# Mutating a nanobody against a streptococcal nuclease-domain protein

The starting design is a nanobody (VHH) modelled against a Streptococcus Phage-Barnase-EndoU-ColicinE5/D-RelE like nuclease 3 domain-containing protein, possibly just one domain of it. Every structure and binding outcome here is predicted, with no affinity experiment behind it.

Target: MQKVTEVGKFSQEIITEFGLSYNENDPIILAKNRKKHMLKRHGDEFADFEKTYSQIPDILTTPDYVGLHPDGKSLQFVKLLEENTLVAVRLDPKNGSVRTMYPLTDNKLKNYLDAKRMRKM

Starting nanobody: QVQLQESGGGLVQPGGSLRLSCAASGSIFSILSMGWYRQAPGKQREQVATIQSIGITGYADSVKGRFTISRDNAKNTVYLQMNSLKPEDTAVYYCNAMSWSKKEGYRPSWGQGTQVTVSS

The two are predicted to dock like this:
């Protein structure tokens, strides 16, 4: 059995902004095994992976930008930290599920904004 | 651009049923969610039910168990089956779609509305 932790909640603002089918405060969860996948895929892209990983709840609660991916399958939360960080949340029935996390270069962030993929929060 | 055409409203007695339809046309592959909102006189428009392009559905607490949203992907049509109707359900019902394009970003589209009246 995979241990999961609630690391965020859907706000009414995000639900309304993107037309989502959740109720306010429906949970966003993070399974323990996702940390190993994030480390494998992106661990050396961060100056301090453990620090940023511990900030996931803050990223989900007070993001600077949020976007619903154009394929409709995930929300992307961006927070402007020492390293700008994106957290990708898969949309499942009844909850969101954190899938990955990676840093954003200034150029990548600009590309998301130019493509109108993000709303400023 | 996404165009929405609603149908199915009308007058019904308390306890009755209606089925609303909303057909989408135009840039339908850009649609990320569709749903139904309603507005009664003197009240703000409120979300009733939504269905995301990936199939997830959601309902306002006041309609759970009585209303069902569904989608026919072949017809690009969303339905709202309304059962056990109450006078409090009286409102203009609007179809809504949320879409995304690179040119416009996130854009809502709205239908013209269809009146539902529940009266004895």
């Amino acid at each position: 059995m995979q241990k999961v932790t609630e690391v965020g909640k859907f706000s009414q603002e995000i639900i309304t902004e993107f037309g989502l089918s959740y109720n306010e405060n429906d949970p966003i969860i993070l399974a323990k095994n996702r940390k190993k996948h994030m480390l494998k895929r992106h661990g050396d892209e961060f100056a301090d992976f453990e620090k940023t990983y511990s900030q996931i709840p803050d990223i989900l609660t007070t993001p600077d930008y949020v976007g619903l991916h154009p394929d409709g399958k995930s929300l992307q939360f961006v927070k402007l930290l020492e390293e700008n960080t994106l957290v990708a949340v898969r949309l499942d029935p009844k909850n969101g599920s954190v899938r990955t996390m990676y840093p954003l270069t200034d150029n990548k962030l600009k590309n998301y904004l130019d493509a109108k993929r993000m709303r400023k929060m | 651009q996404v165009q929405l055409q609603e149908s199915g409203g009308g007058l019904v007695q308390p306890g009755g049923s209606l089925r609303l339809s909303c057909a989408a046309s135009g840039s339908i592959f850009s649609i990320l969610s569709m749903g139904w909102y309603r507005q009664a006189p003197g009240k703000q428009r409120e979300q009733v039910a939504t269905i995301q392009s990936i199939g997830i559905t959601g309902y306002a607490d006041s309609v759970k168990g009585r209303f069902t949203i569904s989608r026919d992907n072949a017809k690009n049509t969303v339905y709202l089956q309304m059962n056990s109707l109450k006078p409090e359900d009286t409102a203009v019902y609007y179809c809504n779609a949320m879409s995304w394009s690179k040119k416009e970003g996130y854009r809502p589209s709205w239908g013209q509305g269809t009146q539902v009246t529940v009266s004895s």

Numbering is sequential along each chain, not by an antibody scheme. The nanobody's CDR1 and CDR2 meet the target loop around G19–S21 and the patches near P70 and P93. CDR3 lies against target F18, L68 and K116–R119. All mutations are in the nanobody, and each mutant is compared with the working design, the best so far.

## Mutant 1

Problem: T57D alters a CDR2 residue grazing target S21. Y106S replaces a CDR3 ring that contacts target F18, L68, R117 and R119 and hydrogen-bonds to the last three. What follows?

Solution: Predicted binding is far weaker, with no reliable placement. Serine probably cannot span tyrosine's site, though the added charge may also matter.

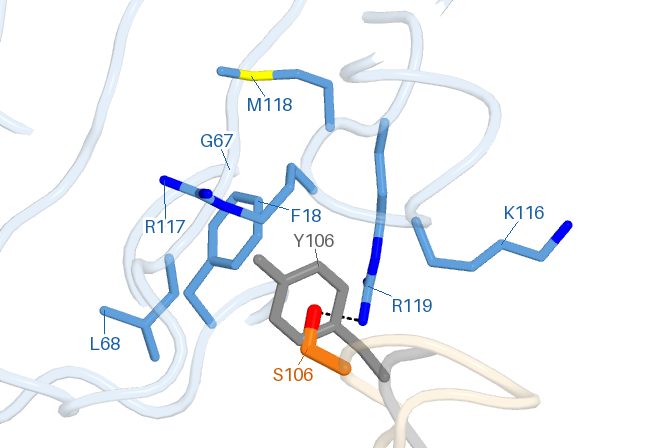
Y106S near target F18, L68 and R117–R119, with the old side chain gray, the new one orange and target residues blue. Each close-up shows one of several predicted models, with close polar atoms joined by dashes; only those that persist from model to model count as bonds in the text.

## Mutant 2

Problem: In CDR2, T50 hydrogen-bonds to target S21, while Q52 lies against L20 and S21 and bonds to the latter's backbone. How do T50S and Q52M fare?

Solution: The modelled interaction gets stronger, and this becomes the working design. S50 keeps one bond to S21 but loses its backbone bond, and nanobody L32 leaves target P70. M52 retains the packing without glutamine's bond. A nonpolar side chain may suit L20, but the contacts show no clear gain.

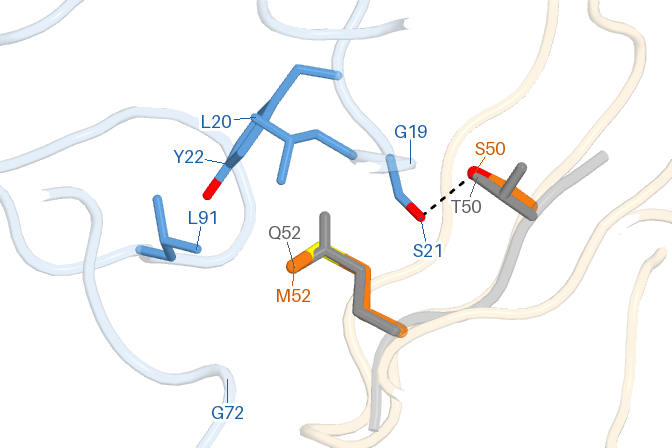
Q52M and T50S beside target G19–Y22 and L91.

## Mutant 3

Problem: S50T restores threonine at the bond to target S21. P108H replaces a CDR3 proline lacking steady target contact. What changes?

Solution: This mutant comes out ahead in the prediction and is carried forward. T50 holds S21, and H108 hydrogen-bonds to the backbone of target T16 and E17, plausibly adding an anchor. Nanobody L32 regains P70 and M52 reaches L91, while I54 loses G72 and I56 loses L91. Neither mutation is tested alone.

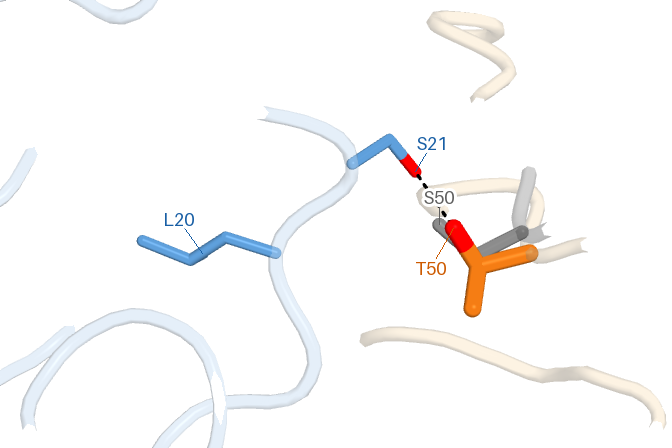
S50T beside target L20 and S21.

## Mutant 4

Problem: S33 in CDR1 bonds to target G19's backbone. Y106 now also touches target G67 and M118. What do S33R and Y106L do?

Solution: The pair is predicted to be severely damaging, and no dependable pose emerges. Arginine may crowd G19, while leucine lacks tyrosine's ring and hydroxyl.

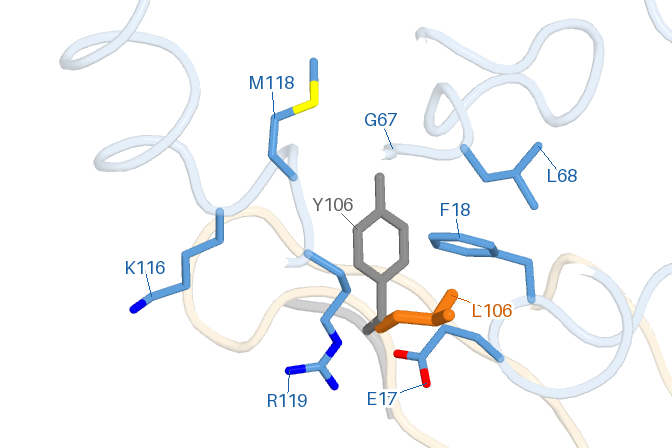
Y106L overlaid on the working pose near target F18, L68 and R119.

## Mutant 5

Problem: S33P and T50I replace the residues bonding to target G19 and S21. How does the interface respond?

Solution: The modelled interaction gets much weaker, leaving the placement uncertain. Both hydroxyls disappear, probably costing hydrogen bonds to this loop, and proline may distort CDR1.

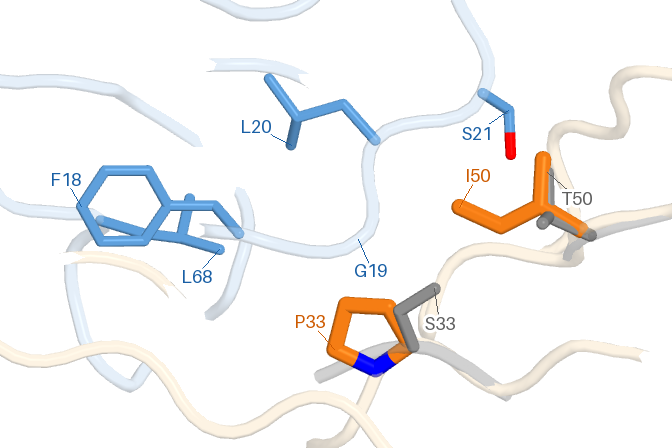
T50I and S33P overlaid on the working pose beside target F18–S21.

## Mutant 6

Problem: I54N changes a CDR2 residue resting on target K73 and L91. H108P replaces the partner of target T16 and E17. What is expected?

Solution: Predicted binding is much weaker. N54 only brushes G72, K73 and L91, and P108 makes no lasting contact. Losing both nonpolar packing and histidine's bonds probably outweighs a new bond from framework Q47 to target L20's backbone.

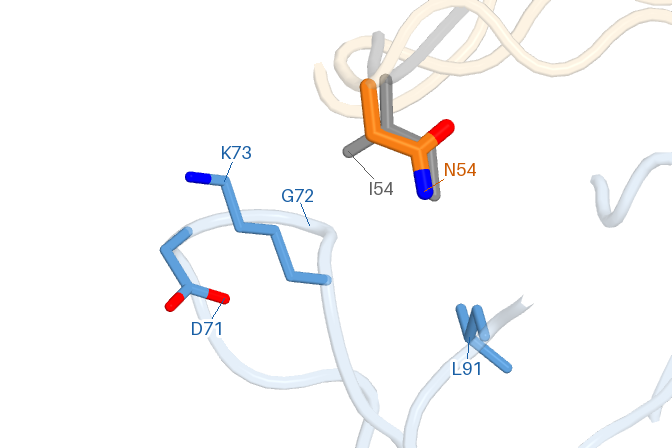
I54N near target D71–K73 and L91.

## Mutant 7

Problem: G105L enlarges a CDR3 residue skimming target K116, and Y106R replaces the ring between target F18 and R119. What results?

Solution: The mutant falls far behind in the prediction, without a credible pose. Arginine brings positive charge near target R117 and R119, and losing glycine may restrict the loop's shape.

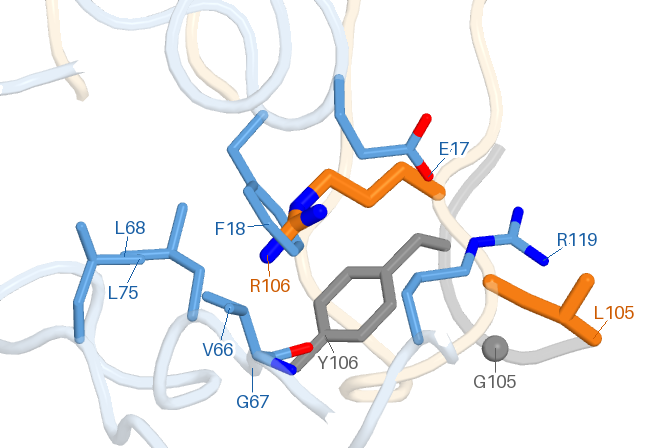
Y106R and G105L overlaid on the working pose near target F18, L68 and R119.

## Mutant 8

Problem: I56 in CDR2 contacts target D92 and P93 and bonds through its backbone to S21. M98 in CDR3 touches target F18. How do I56R and M98W compare?

Solution: Predicted binding is far weaker, and the docking is unresolved. Although arginine could in principle pair with D92, either larger side chain may disturb the fit.

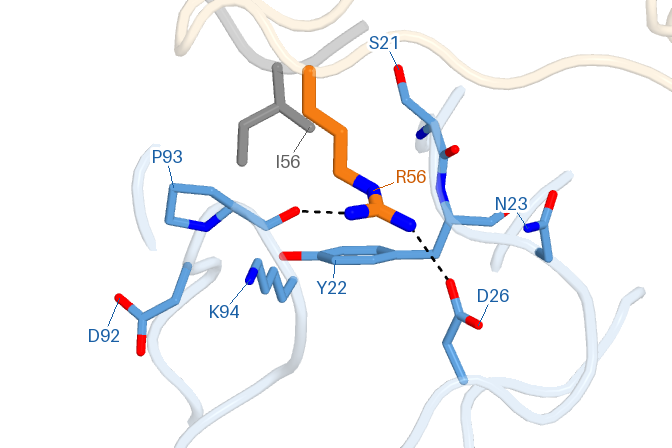
I56R near target S21, D92 and P93.

## Mutant 9

Problem: W100 in CDR3 lies against target P70 and R117 and bonds to K116's backbone. What happens with W100R plus Y106W, at the ring beside target F18?

Solution: These mutations are predicted to be very damaging, with no trustworthy pose. R100 may repel the basic patch, and W106, though aromatic, may not reproduce tyrosine's geometry.

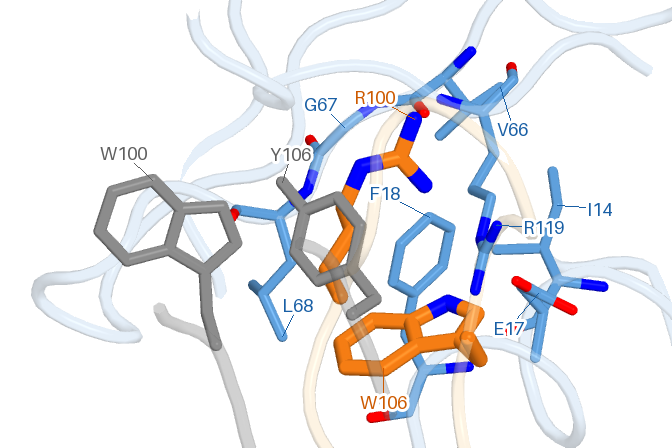
Y106W and W100R overlaid on the working pose near target F18, L68 and R119.

## Mutant 10

Problem: M52W enlarges the residue against target L20, S21 and L91, while Y106R replaces the ring beside target R119. What is the effect?

Solution: The modelled interaction weakens greatly, and no pose is convincing. Y106R is shared with mutant 7, making it a suspect, but W52 could also be too bulky.

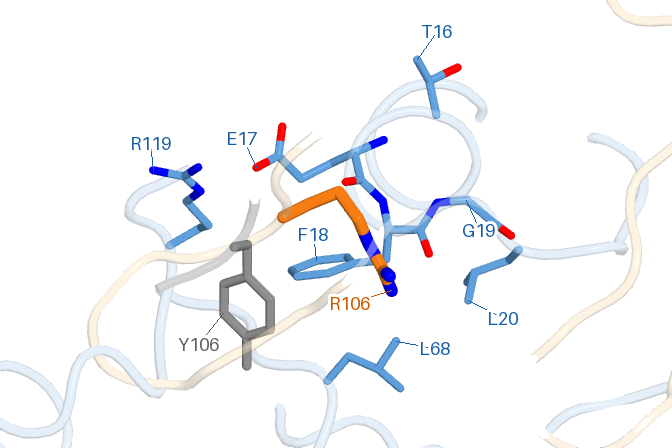
Y106R overlaid on the working pose near target E17, F18 and R119.

## Mutant 11

Problem: L32F changes CDR1's contact with target L68 and P70, and S33A changes its contact with G19. Where does this pair land?

Solution: It lands far behind in the prediction, with an uncertain placement. Phenylalanine may fit poorly, and alanine, like the earlier arginine and proline, lacks serine's hydroxyl.

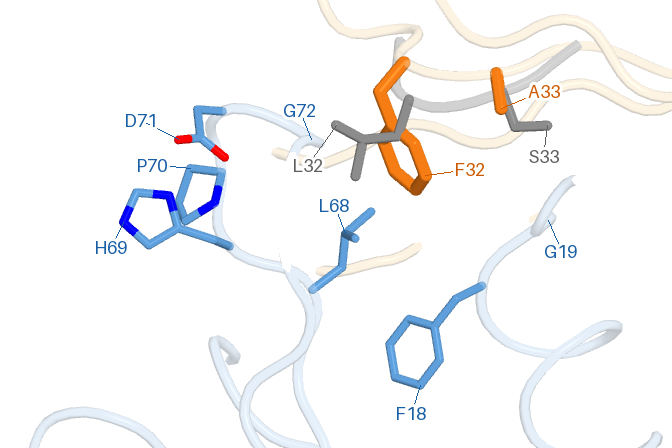
L32F and S33A near target G19, L68 and P70.

## Mutant 12

Problem: M52V shortens the side chain against target L20, S21 and L91. E104W alters a CDR3 residue lightly touching target K116. What follows?

Solution: Predicted binding is much weaker, without a dependable pose. Valine may lack methionine's reach and flexibility, while E104W removes a potentially helpful charge near K116.

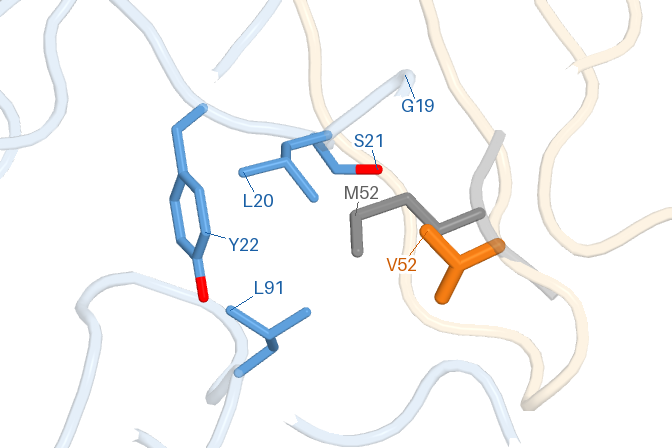
M52V beside target L20, S21 and L91.

## Mutant 13

Problem: I56T adds polarity against target D92 and P93, and M98Y puts a ring against target F18. How do they fare?

Solution: The pair is predicted to be highly damaging, and the complex is poorly defined. Threonine offers less nonpolar surface. Tyrosine, like tryptophan earlier, may be too rigid for methionine's place.

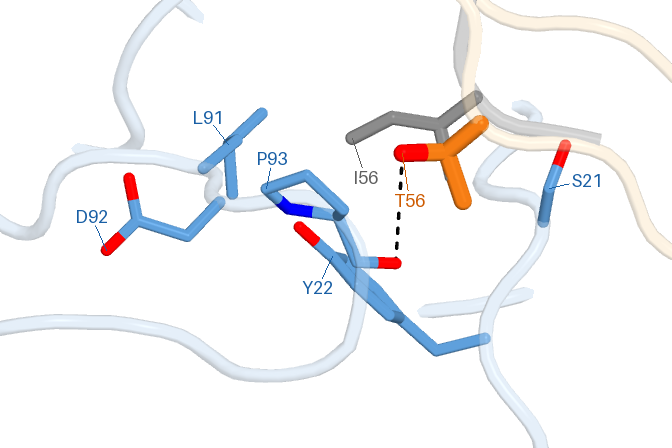
I56T near target S21 and L91–P93.

## Mutant 14

Problem: I54M changes the contact with target K73 and L91. Y106D puts an acid in place of the ring near target R117 and R119. What is the outcome?

Solution: The modelled interaction gets far weaker, with no reliable docking. Opposite charge probably cannot replace tyrosine's packing and backbone bonds, though I54M may contribute too.

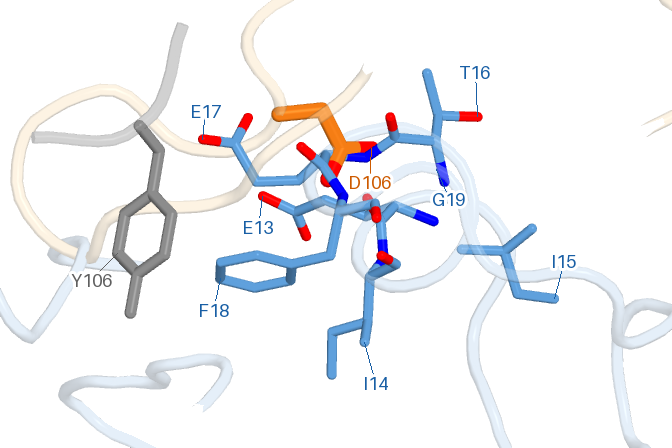
Y106D overlaid on the working pose near target E13–G19.

## Mutant 15

Problem: L32N makes the contact with target L68 and P70 polar, while I56L shifts the branch point beside target P93. What results?

Solution: This mutant comes out far behind in the prediction, lacking a credible pose. Asparagine probably suits that nonpolar patch poorly, and even leucine may miss isoleucine's fit.

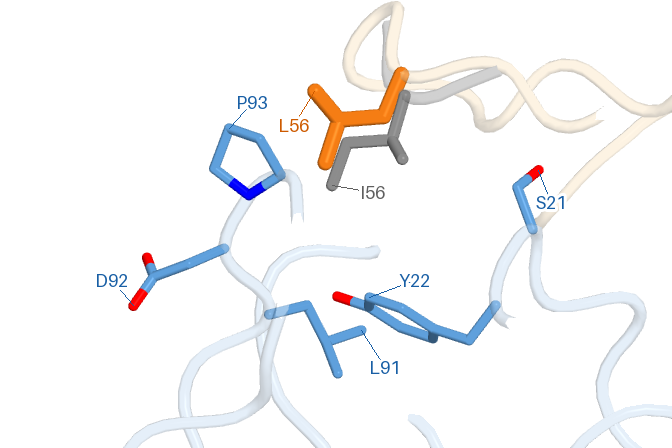
I56L overlaid on the working pose near target S21 and L91–P93.

## Mutant 16

Problem: I54T shrinks the residue against target K73 and L91. K103E reverses a CDR3 charge grazing target K116. What do they do?

Solution: Predicted binding is much weaker, and the placement is unsettled. Threonine may pack less well than isoleucine. Any attraction between E103 and K116 seems insufficient.

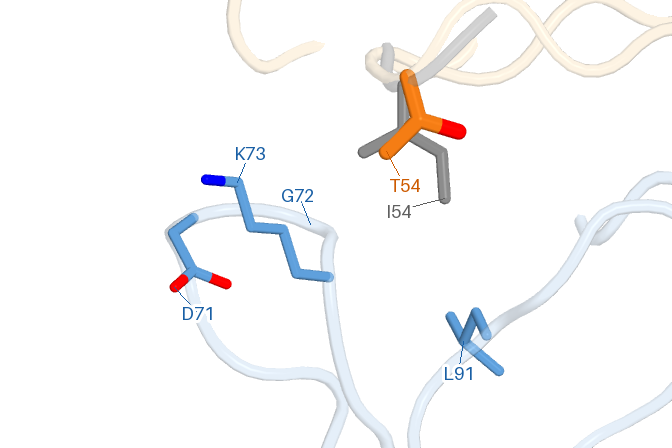
I54T overlaid on the working pose near target G72, K73 and L91.

## Mutant 17

Problem: I28V trims a CDR1 residue without steady target contact, and T57I replaces one grazing target S21. How does this compare?

Solution: The pair is predicted to be advantageous and is kept. V28 still has no steady contact, and I57 still just brushes S21. Nanobody Q47 bonds to target L20 and I54 regains G72, while M52 and I54 leave L91. The Q47 bond also appears in mutant 6, so the contacts do not readily explain the gain.

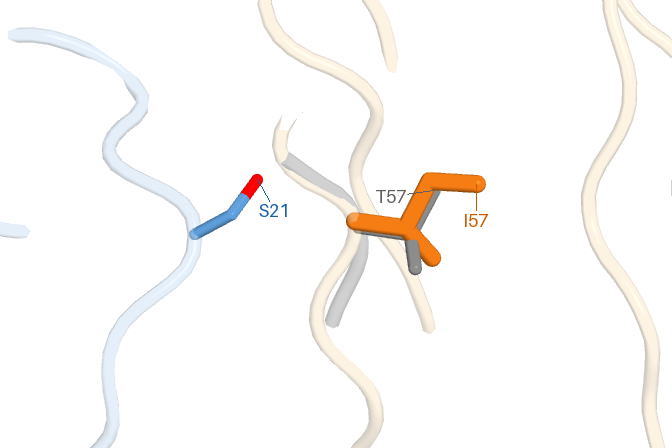
T57I beside target S21.

## What the target wants

Mutant 17 is the best overall, carrying I28V, Q52M, T57I and P108H. Its predicted binding is far stronger than the start's, with a confidently modelled interface.

Final nanobody: QVQLQESGGGLVQPGGSLRLSCAASGSVFSILSMGWYRQAPGKQREQVATIMSIGIIGYADSVKGRFTISRDNAKNTVYLQMNSLKPEDTAVYYCNAMSWSKKEGYRHSWGQGTQVTVSS

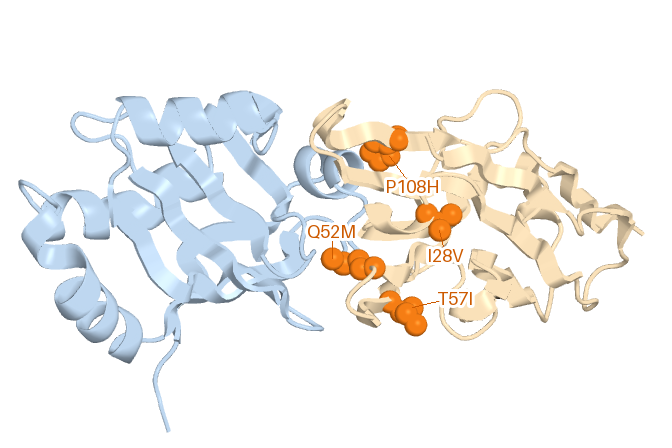
The final complex, with the target pale blue, the nanobody pale orange and side chains that differ from the start as orange spheres.

Because mutations come in pairs, individual preferences are inferences. The predictions favor aromatic Y106 and W100 in CDR3, covering target L68, P70 and K116–R119 while bonding to backbone there. They favor small hydroxyl side chains, S33 and T50, against target G19 and S21, and a hydrogen-bonding H108 beside target T16 and E17.

Around these, the predictions favor medium-sized nonpolar residues: L32 against target L68 and P70, M52 against L20, I54 against G72 and K73, I56 against L91–P93, and M98 against F18. They argue against replacing Y106, putting bulky rings at nanobody positions 32, 52 or 98, or trading this close packing for polar or charged side chains.